# Designing a minibinder for a Paenibacillus MerR family regulator

The target is a MerR family transcriptional regulator from Paenibacillus, possibly just one domain of it.

Target sequence: MKTYKIEEVMRETGLTKRTLRYYEELGIIQPPDRSEGNIRLYTDADIRRIRLLIEAKEVLGFSLLELKQFVDWKEHLSDEHDEHKKQGKAKPEALLTAEAMLVNQLQQLEGKMKRMQEFKGYIEELLESVRGHLEI

Starting binder: MSRERLRELIRRFFEEQREARRGIIEAMERVGEGNEEARRALRKALEILRDFGRVVMEIGFMDDYFEELLED

This is the structural model for those sequences.
């Protein structure tokens, strides 16, 4: 597994060292593994997660609080899964929670797709009208 | 769908959203503070982009959790 030191992560994400450590303190990014020399070692997965959080903040306008809520939510689900495994009840409740999440995500995506199909139809009709006028 | 394909779709989604957001912010700057109706409409456009992006964010952020959950 390839690992990266903080200077490489800075180049790959565009974040300063201060910002990376601040996000770690807030719990927005997970503390990375450390070498025997106590040097932070990031994985490709760590970099992908950091980039996604940056995109959500810069592109979608998410606040640091909202990013923390996403991270906490994922950690909670992971902790419940691990806890159910310890009690011999692993998977049934986690699978029901995952099903509910996926159903909700599909419903939201389907609604957006339906609206996009309607707009596509409108644009197609408008394009045909414009082309009809150009033939004259 | 492979996980690499999913990551590519998410990356392209955010590239497109970045362009749209930039255009809306530039429009808000050109309108200025004197036209509150236009600014309110542009702020609503930003909220719509955010609502759509939230689902994509959730998909990308939870990808590894679903992978682990479904392993035997």
């Amino acid at each position: 597994m390839k690992t990266y030191k903080i200077e490489e992560v800075m180049r790959e994400t565009g974040l300063t060292k201060r910002t990376l450590r601040y996000y770690e303190e807030l719990g927005i990014i997970q503390p990375p593994d450390r070498s025997e020399g106590n040097i932070r070692l990031y994985t490709d997965a760590d970099i992908r997660r950091i980039r996604l959080l940056i995109e959500a903040k810069e592109v979608l306008g998410f606040s640091l609080l909202e990013l923390k809520q996403f991270v906490d939510w994922k950690e909670h689900l992971s902790d419940e899964h691990d806890e159910h495994k310890k009690q011999g009840k692993a998977k049934p409740e986690a699978l029901l929670t995952a099903e509910a999440m996926l159903v909700n995500q599909l419903q939201q995506l389907e609604g957006k797709m339906k609206r996009m199909q309607e707009f596509k139809g409108y644009i197609e009709e408008l394009l045909e009208s414009v082309r009809g006028h150009l033939e004259i | 769908m492979s996980r690499e394909r999913l990551r590519e779709l998410i990356r392209r989604f955010f590239e497109e959203q970045r362009e749209a957001r930039r255009g809306i912010i530039e429009a808000m700057e050109r309108v200025g503070e004197g036209n509150e109706e236009a600014r309110r409409a542009l702020r609503k456009a930003l909220e719509i982009l955010r609502d759509f992006g939230r689902v994509v964010m959730e998909i990308g952020f939870m990808d590894d959790y679903f992978e682990e959950l479904l392993e035997d």

Every structure and every effect on binding here is a computational prediction rather than a measurement.

## 1. I59L

Ile59, in the binder's second helix, grazes the target's Gln105 and Leu109. Would you expect I59L to make a better or a worse binder?

Neither; predicted binding stays comparable. Leucine rests against Gln105, apparently an even trade between similar hydrophobic side chains. The starting design remains the parent.

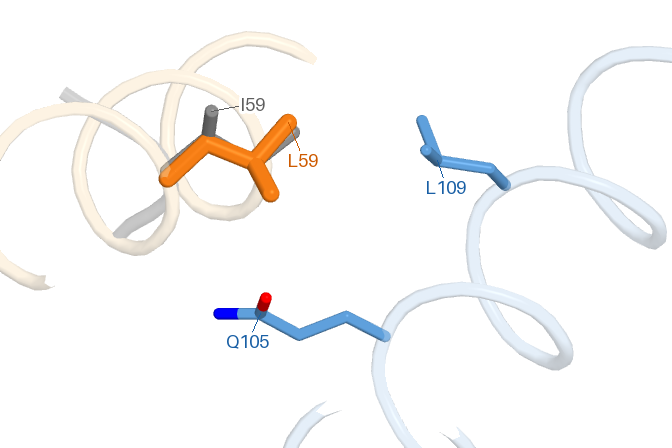
I59L beside the target's Gln105 and Leu109, with the old side chain gray, the new one orange and target residues blue. Dashes in these pictures mark polar contacts in a single prediction; only those that persist from model to model count as bonds in the text.

## 2. F14Y, Q17Y, F61Y

In the binder's first helix, Phe14 contacts the target's Leu52, Glu55, Val59 and Leu60, while Gln17 skims the last two. Binder Phe61 meets target Leu52, Leu53, Val71 and Lys74. Suppose all three become tyrosine: what happens to binding?

It is predicted to weaken, and no reliable pose emerges. Hydroxyl groups may be costly in these largely hydrophobic sites, though no single mutation can be blamed. The parent stays.

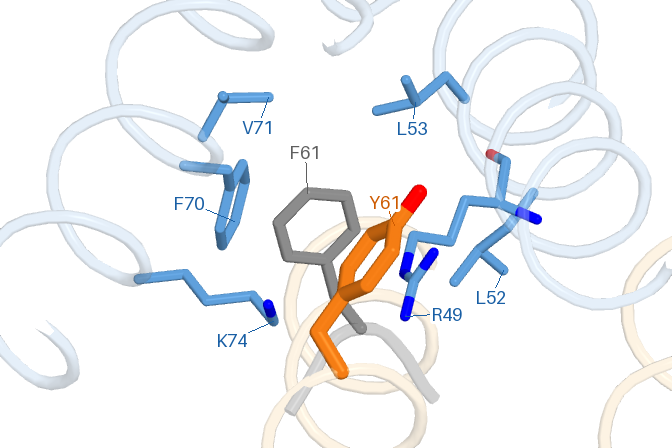
F61Y, laid onto the parent's pose, near target Leu52, Leu53, Val71 and Lys74.

## 3. R21K, M57E, E71P

Binder Arg21 touches target Val59, Met57 nestles against target Leu52, Ala56 and Phe70, and Glu71 has a backbone hydrogen bond to target Lys91. How do these mutations affect binding strength?

Predicted strength decreases, so the parent stays. The mutant cannot be placed with confidence. Burying glutamate in methionine's oily site is a plausible cause, though proline could also disturb the helix end.

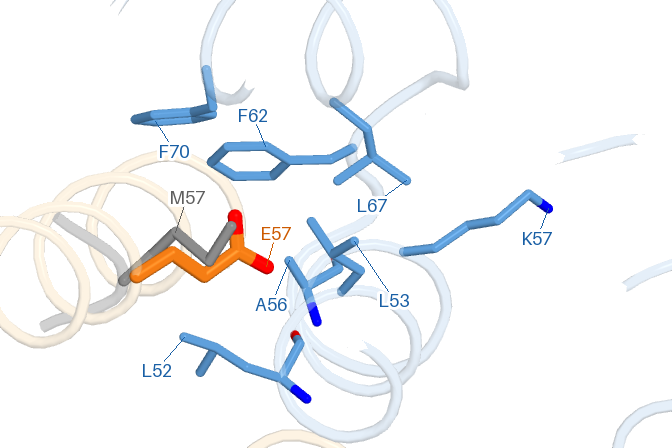
M57E, laid onto the parent's pose, near target Leu52, Ala56 and Phe70.

## 4. R7D

Binder Arg7 lies against the target's Arg48, pairing like charges. Does R7D improve the interface?

No, modelled binding is essentially unchanged. Aspartate forms a salt bridge with Arg48, but perhaps surrounding water blunts both the old repulsion and the new attraction. The mutation is not kept.

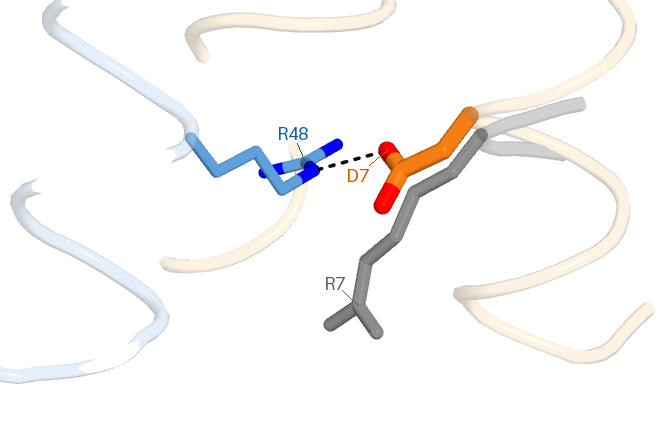
R7D beside target Arg48.

## 5. R21K, A45G, F52A

Binder Arg21 touches target Val59, Ala45 has no lasting partner, and Phe52 leans on target Lys112. Is this mutant a better or a worse binder?

It is predicted to be comparable, and the parent stays. Lys21 adds a hydrogen bond to target Glu58's backbone, while Gly45 and Ala52 just brush target Phe119 and Lys112, respectively. The ring at 52 seems dispensable, although gains and losses could be cancelling.

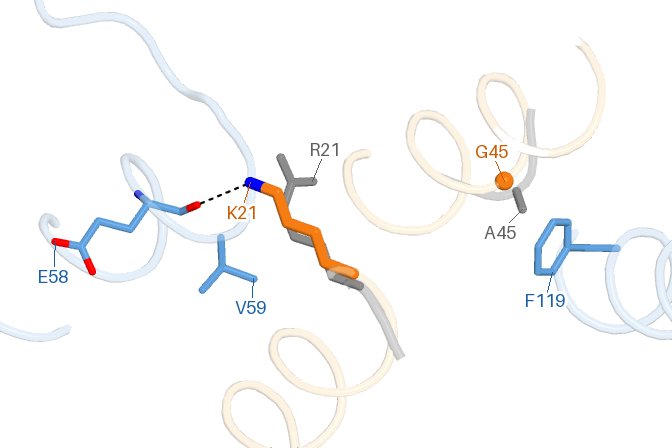
R21K and A45G near target Glu58, Val59 and Phe119, with the parent laid onto the mutant's pose.

## 6. R7Y

Suppose tyrosine replaces binder Arg7, the neighbor of target Arg48. What would happen to binding?

Little change is predicted. Tyrosine keeps the contact without the repulsion. Since positive, negative and aromatic residues fare alike, this position probably contributes little, and Arg7 stays.

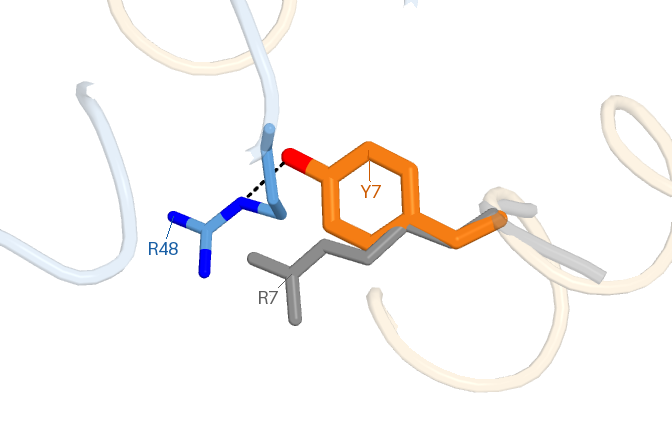
R7Y beside target Arg48.

## 7. F52Y

Binder Phe52 rests on the target's Lys112. What impact does F52Y have on binding strength?

Computed strength is about the same. Tyrosine touches the same lysine, and its hydroxyl appears to add nothing useful. The parent stays.

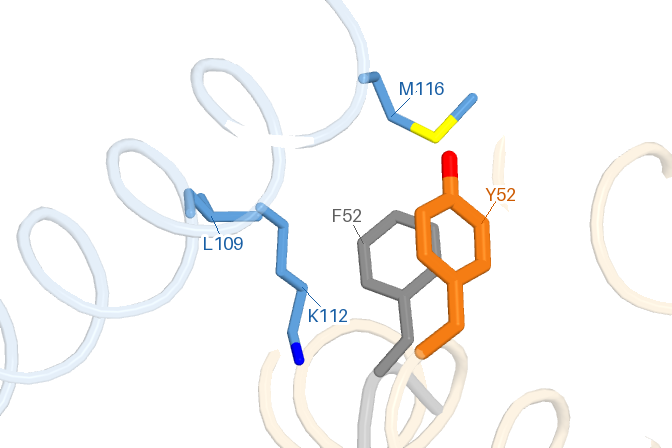
F52Y near target Leu109, Lys112 and Met116.

## 8. V55L, M57Y, Y65K

Along the binder's second helix, Val55 meets target Gln108 and Leu109, Met57 meets Leu52, Ala56 and Phe70, and Tyr65 meets Leu77 and Ser78. Do these mutations improve complementarity?

No, predicted binding worsens, with no dependable pose, and the parent stays. A rigid ring may not fit where flexible methionine does, but the larger leucine or the loss of Tyr65's ring could also be responsible.

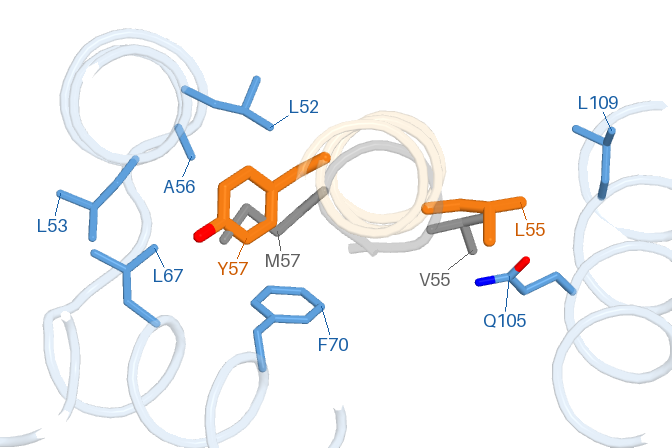
M57Y and V55L near target Leu52, Ala56, Phe70, Gln105 and Leu109.

## 9. G23L, L49Q, R50K

Binder Gly23 has no regular contact, Leu49 grazes target Leu60, and Arg50 touches target Phe62 while pairing with Glu66. Do these mutations make a better or a worse binder?

A better one, by prediction, and it becomes the parent. Lys50 keeps both interactions and adds a hydrogen bond to target Gly61's backbone, while Gln49 settles against Leu60. Leu23 finds no steady partner but may stabilize the first helix, since leucine favors helices more than glycine does. The credit cannot be divided.

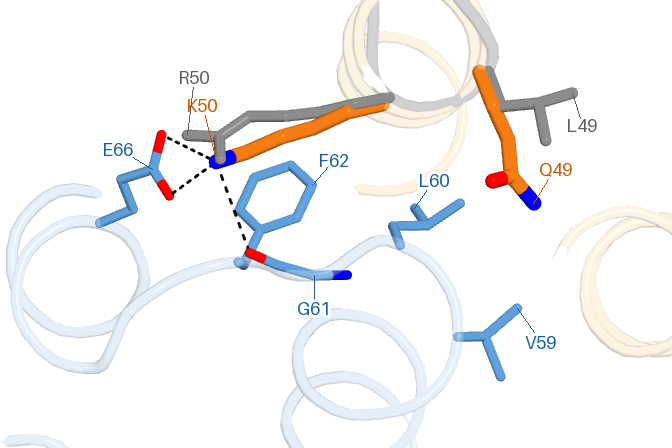
R50K and L49Q near target Leu60, Gly61, Phe62 and Glu66.

## 10. K50S, F61Y, F66W

Binder Lys50 holds the target's Gly61, Phe62 and Glu66. Phe61 sits in a pocket that includes target Leu52, Phe70 and Val71, and Phe66 covers target Ala98, Met101 and Leu102. Suppose all three change: what happens to binding?

It is expected to weaken, so the parent stays. Ser50 touches only target Leu60, giving up the salt bridge and hydrogen bond. Tyr61 loses Leu52 and Val71, while Trp66 keeps its partners. The losses at 50 and 61 are the likelier causes.

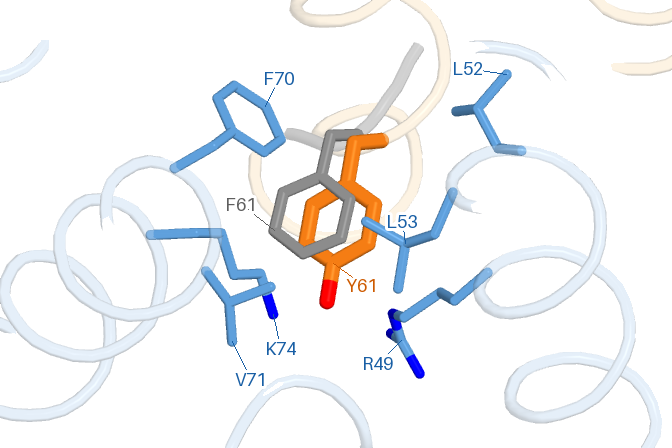
F61Y among target Leu52, Leu53, Phe70, Val71 and Lys74.

## 11. R21K

Binder Arg21 lies against target Val59. What does R21K alone do to binding strength?

Predicted strength barely moves. Lysine keeps Val59 and donates a hydrogen bond to target Glu58's backbone, evidently too little to matter by itself. The parent stays.

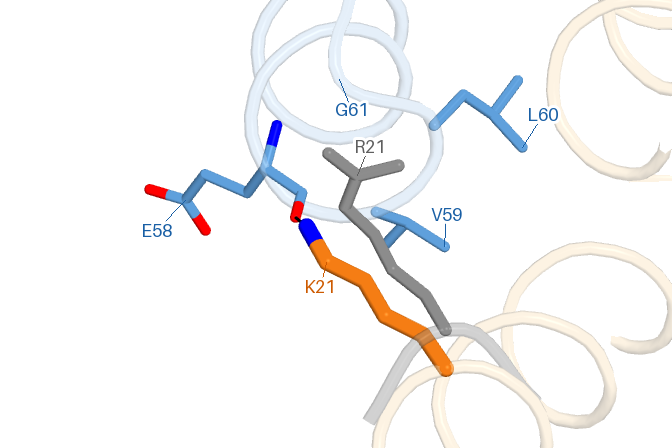
R21K near target Glu58 and Val59.

## 12. A20L, R21K, D64E

Binder Ala20 has no stable partner, Arg21 touches target Val59, and Asp64 forms a salt bridge with target Arg49. Do these mutations improve the interface?

Yes, predicted binding improves greatly, and this mutant becomes the parent. Leu20 reaches target Phe119 and Lys120, Lys21 again bonds to Glu58's backbone, and the longer Glu64 bridges both Arg49 and Lys74. More of the first helix engages too, with binder Glu26 pairing with target Arg131. Because R21K alone changes little, the gain probably depends on A20L, D64E or both.

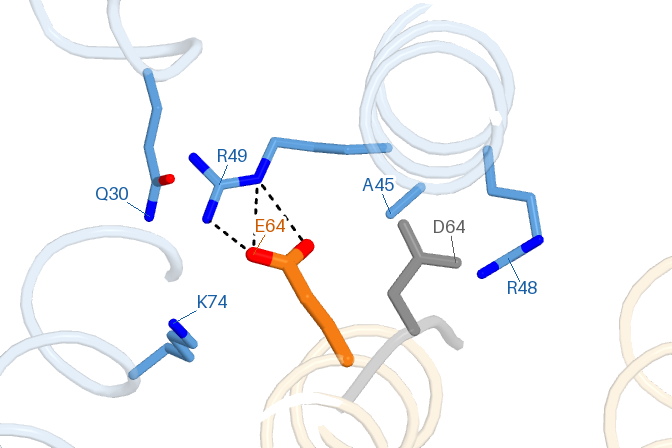
D64E near target Arg48, Arg49 and Lys74.

## 13. F52A

Binder Phe52 now touches the target's Lys112 and Met116. Does F52A give a better or a worse binder?

The prediction is a better binder, which becomes the parent. Alanine keeps only Lys112, but binder Ile24, Arg30 and Val31 gain target Ile123, Val130 and Leu126, respectively, as a few other first-helix contacts lapse. Removing bulk may let that helix settle against the target's last helix. Mutant 5 carries F52A without benefit, so the effect seems to depend on the surrounding sequence.

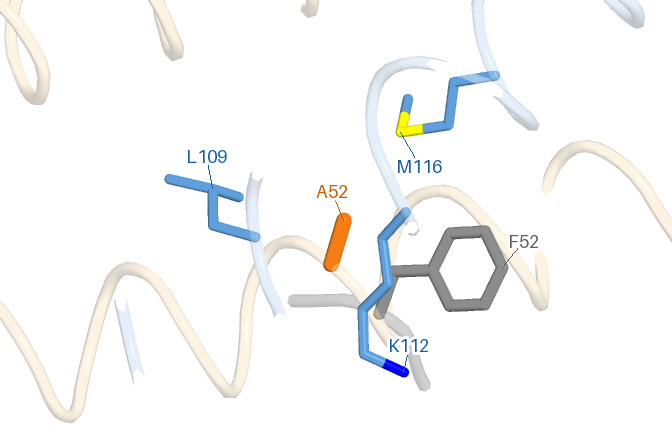
F52A near target Leu109, Lys112 and Met116.

## 14. D51M, V55L, F61W

Binder Asp51 pairs with target Lys112, Val55 sits among target Gln105, Gln108, Leu109 and Lys112, and Phe61 occupies its pocket. Suppose all three grow larger: what happens to binding?

It is predicted to weaken sharply, and the parent stays. Met51 trades the salt bridge for contact with target Arg115, and Leu55 loses both glutamines. Trp61 remains in the pocket, but the pose shifts and several first-helix contacts disappear. Extra bulk may be displacing the binder.

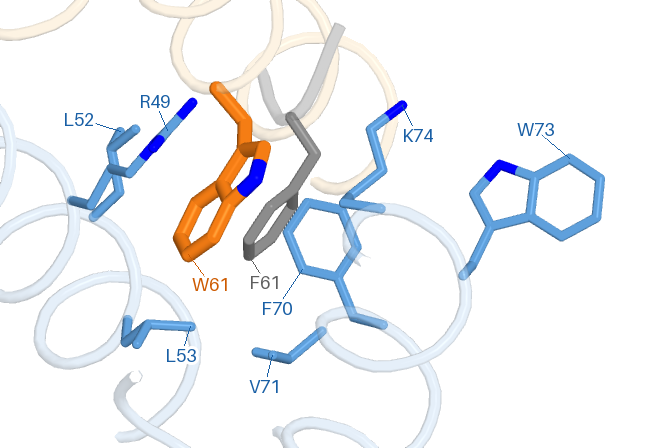
F61W among target Leu52, Phe70, Val71, Trp73 and Lys74.

## 15. E58N

Binder Glu58 lies against the target's Phe70 and Trp73. How does E58N affect binding strength?

Modelled strength holds about level. Asparagine keeps Trp73 and exchanges Phe70 for a hydrogen bond to target Gln105, seemingly a fair swap. The parent stays.

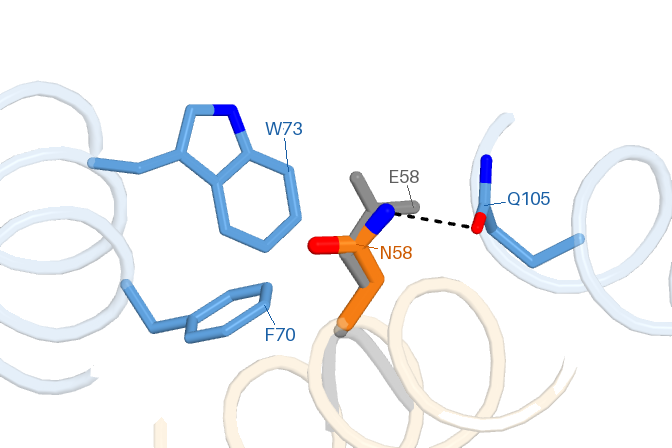
E58N near target Phe70, Trp73 and Gln105.

## 16. L20M, F61L, L70S

Binder Leu20 touches target Lys120, Phe61 fills its pocket, and Leu70 contacts target Leu95 with a backbone hydrogen bond to Lys91. Do these mutations improve complementarity?

No, predicted binding is roughly unchanged, and the parent stays. Met20 spreads over target Met116, Phe119, Lys120 and Ile123, while Ser70 lets go. Leu61 touches less of the pocket but retains Leu52, Phe70 and Lys74. Leucine may be an adequate substitute, or Met20 may offset the losses.

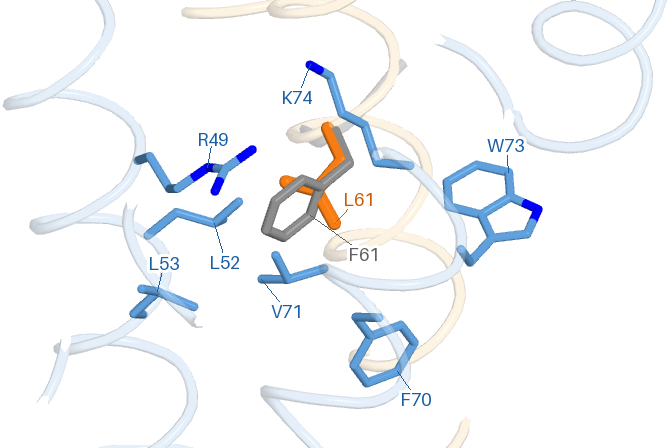
F61L among target Leu52, Phe70, Val71, Trp73 and Lys74.

## 17. K44F, I59W, F61E

Binder Lys44 touches target Phe119 near the like-charged Arg115, Ile59 meets target Leu102, Gln105 and Leu109, and Phe61 is in its pocket. Is this mutant a better or a worse binder?

Much worse, by prediction, so the parent stays. Phe44 keeps Phe119, and Trp59 trades Leu109 for Leu106. Glu61 loses target Arg49, Leu52 and Val71. A charge in this largely hydrophobic pocket is a likely cause, though tryptophan's bulk may contribute.

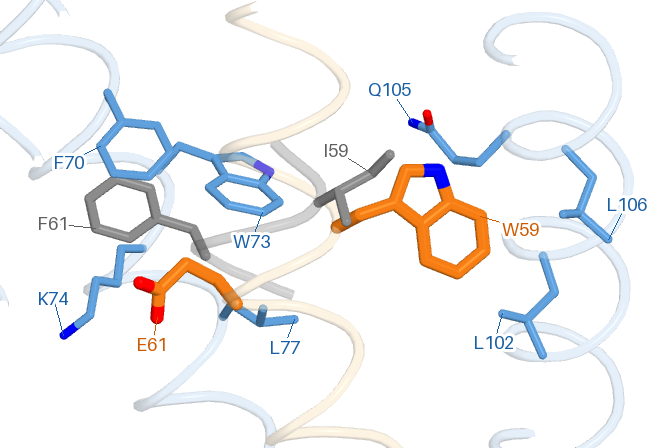
F61E and I59W near target Phe70, Trp73, Lys74, Leu102, Gln105 and Leu106.

## 18. A38K

Binder Ala38 makes only glancing contact with target Tyr122 and Leu126. Suppose it becomes lysine: what happens to binding?

Little change is expected. Lysine lies along Leu126, and its charged tip can presumably stay in water. The parent stays.

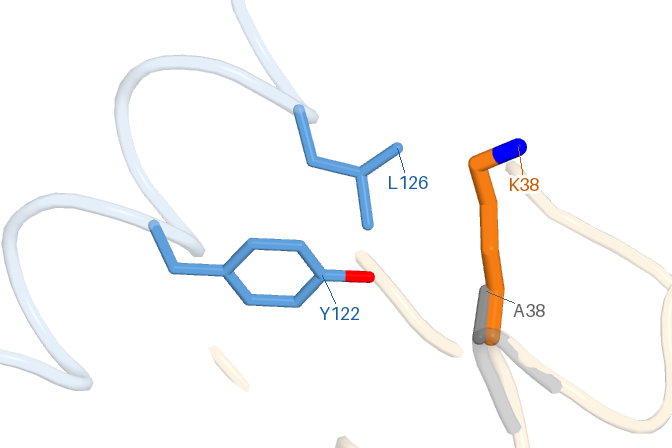
A38K near target Tyr122 and Leu126.

## 19. E26R, F61V, Y65S

Binder Glu26 touches target Leu127 and pairs with Arg131, while Phe61 occupies its pocket. Tyr65 contacts target Leu77, His81 and Ala98 and hydrogen-bonds to Leu77's backbone. What is the impact of these mutations on binding strength?

Predicted strength falls steeply, and the parent stays. Arg26 disengages, plausibly repelled by Arg131. Val61 no longer reaches target Arg49, Leu52 or Val71, and Ser65 only skims Leu77. Any of these losses could contribute.

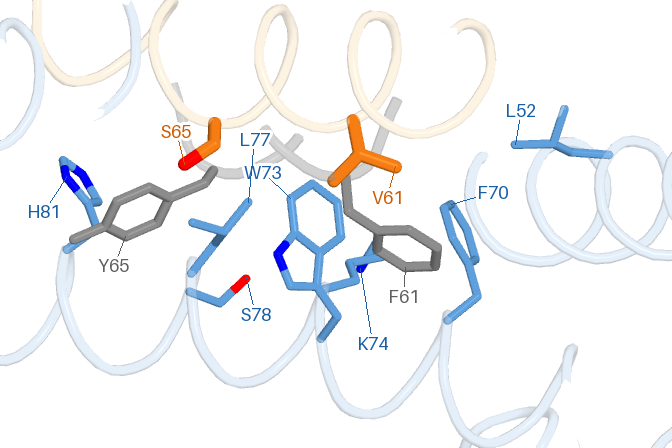
F61V and Y65S near target Leu52, Phe70, Lys74, Leu77 and His81.

## What this target wants

The best design is mutant 13, which carries A20L, R21K, G23L, L49Q, R50K, F52A and D64E. It has a confidently modelled interface and is predicted to bind far better than the starting design.

Final binder: MSRERLRELIRRFFEEQRELKRLIIEAMERVGEGNEEARRALRKALEIQKDAGRVVMEIGFMDEYFEELLED

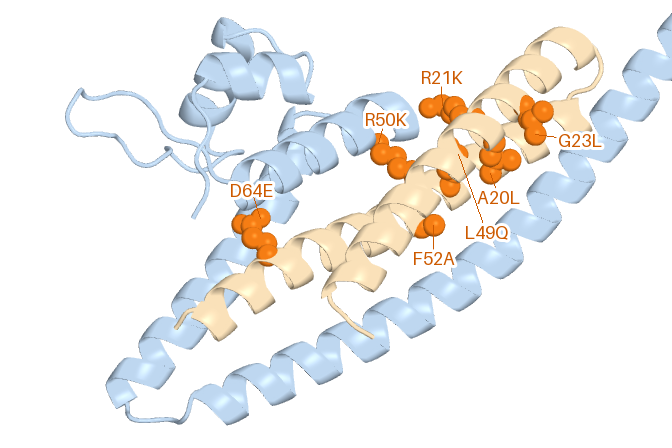
The final complex, with the target pale blue, the binder pale orange and side chains that differ from the start as orange spheres.

The predictions favor a hydrophobic core, with binder Phe14, Met57 and Phe61 gathered around the target's Leu52, and Val55, Tyr65 and Phe66 extending the contact. Position 61 appears to suit phenylalanine, or possibly leucine. Every mutant with tyrosine, tryptophan, glutamate or valine there fares worse, though always alongside other mutations.

They also favor engaging the target's last helix, with leucine or methionine at binder position 20 and, once the first helix is in place, a small alanine at 52. Around the core, the preferred design matches charges: binder Lys50 with target Glu66, Glu64 with Arg49 and Lys74, Asp51 with Lys112, and Glu26 with Arg131.

The predictions argue against charging or enlarging the core residues and against breaking those pairs. Binder positions 7, 21, 38 and 58 tolerate the substitutions tried, but an extra salt bridge or hydrogen bond there brings no predicted gain on its own.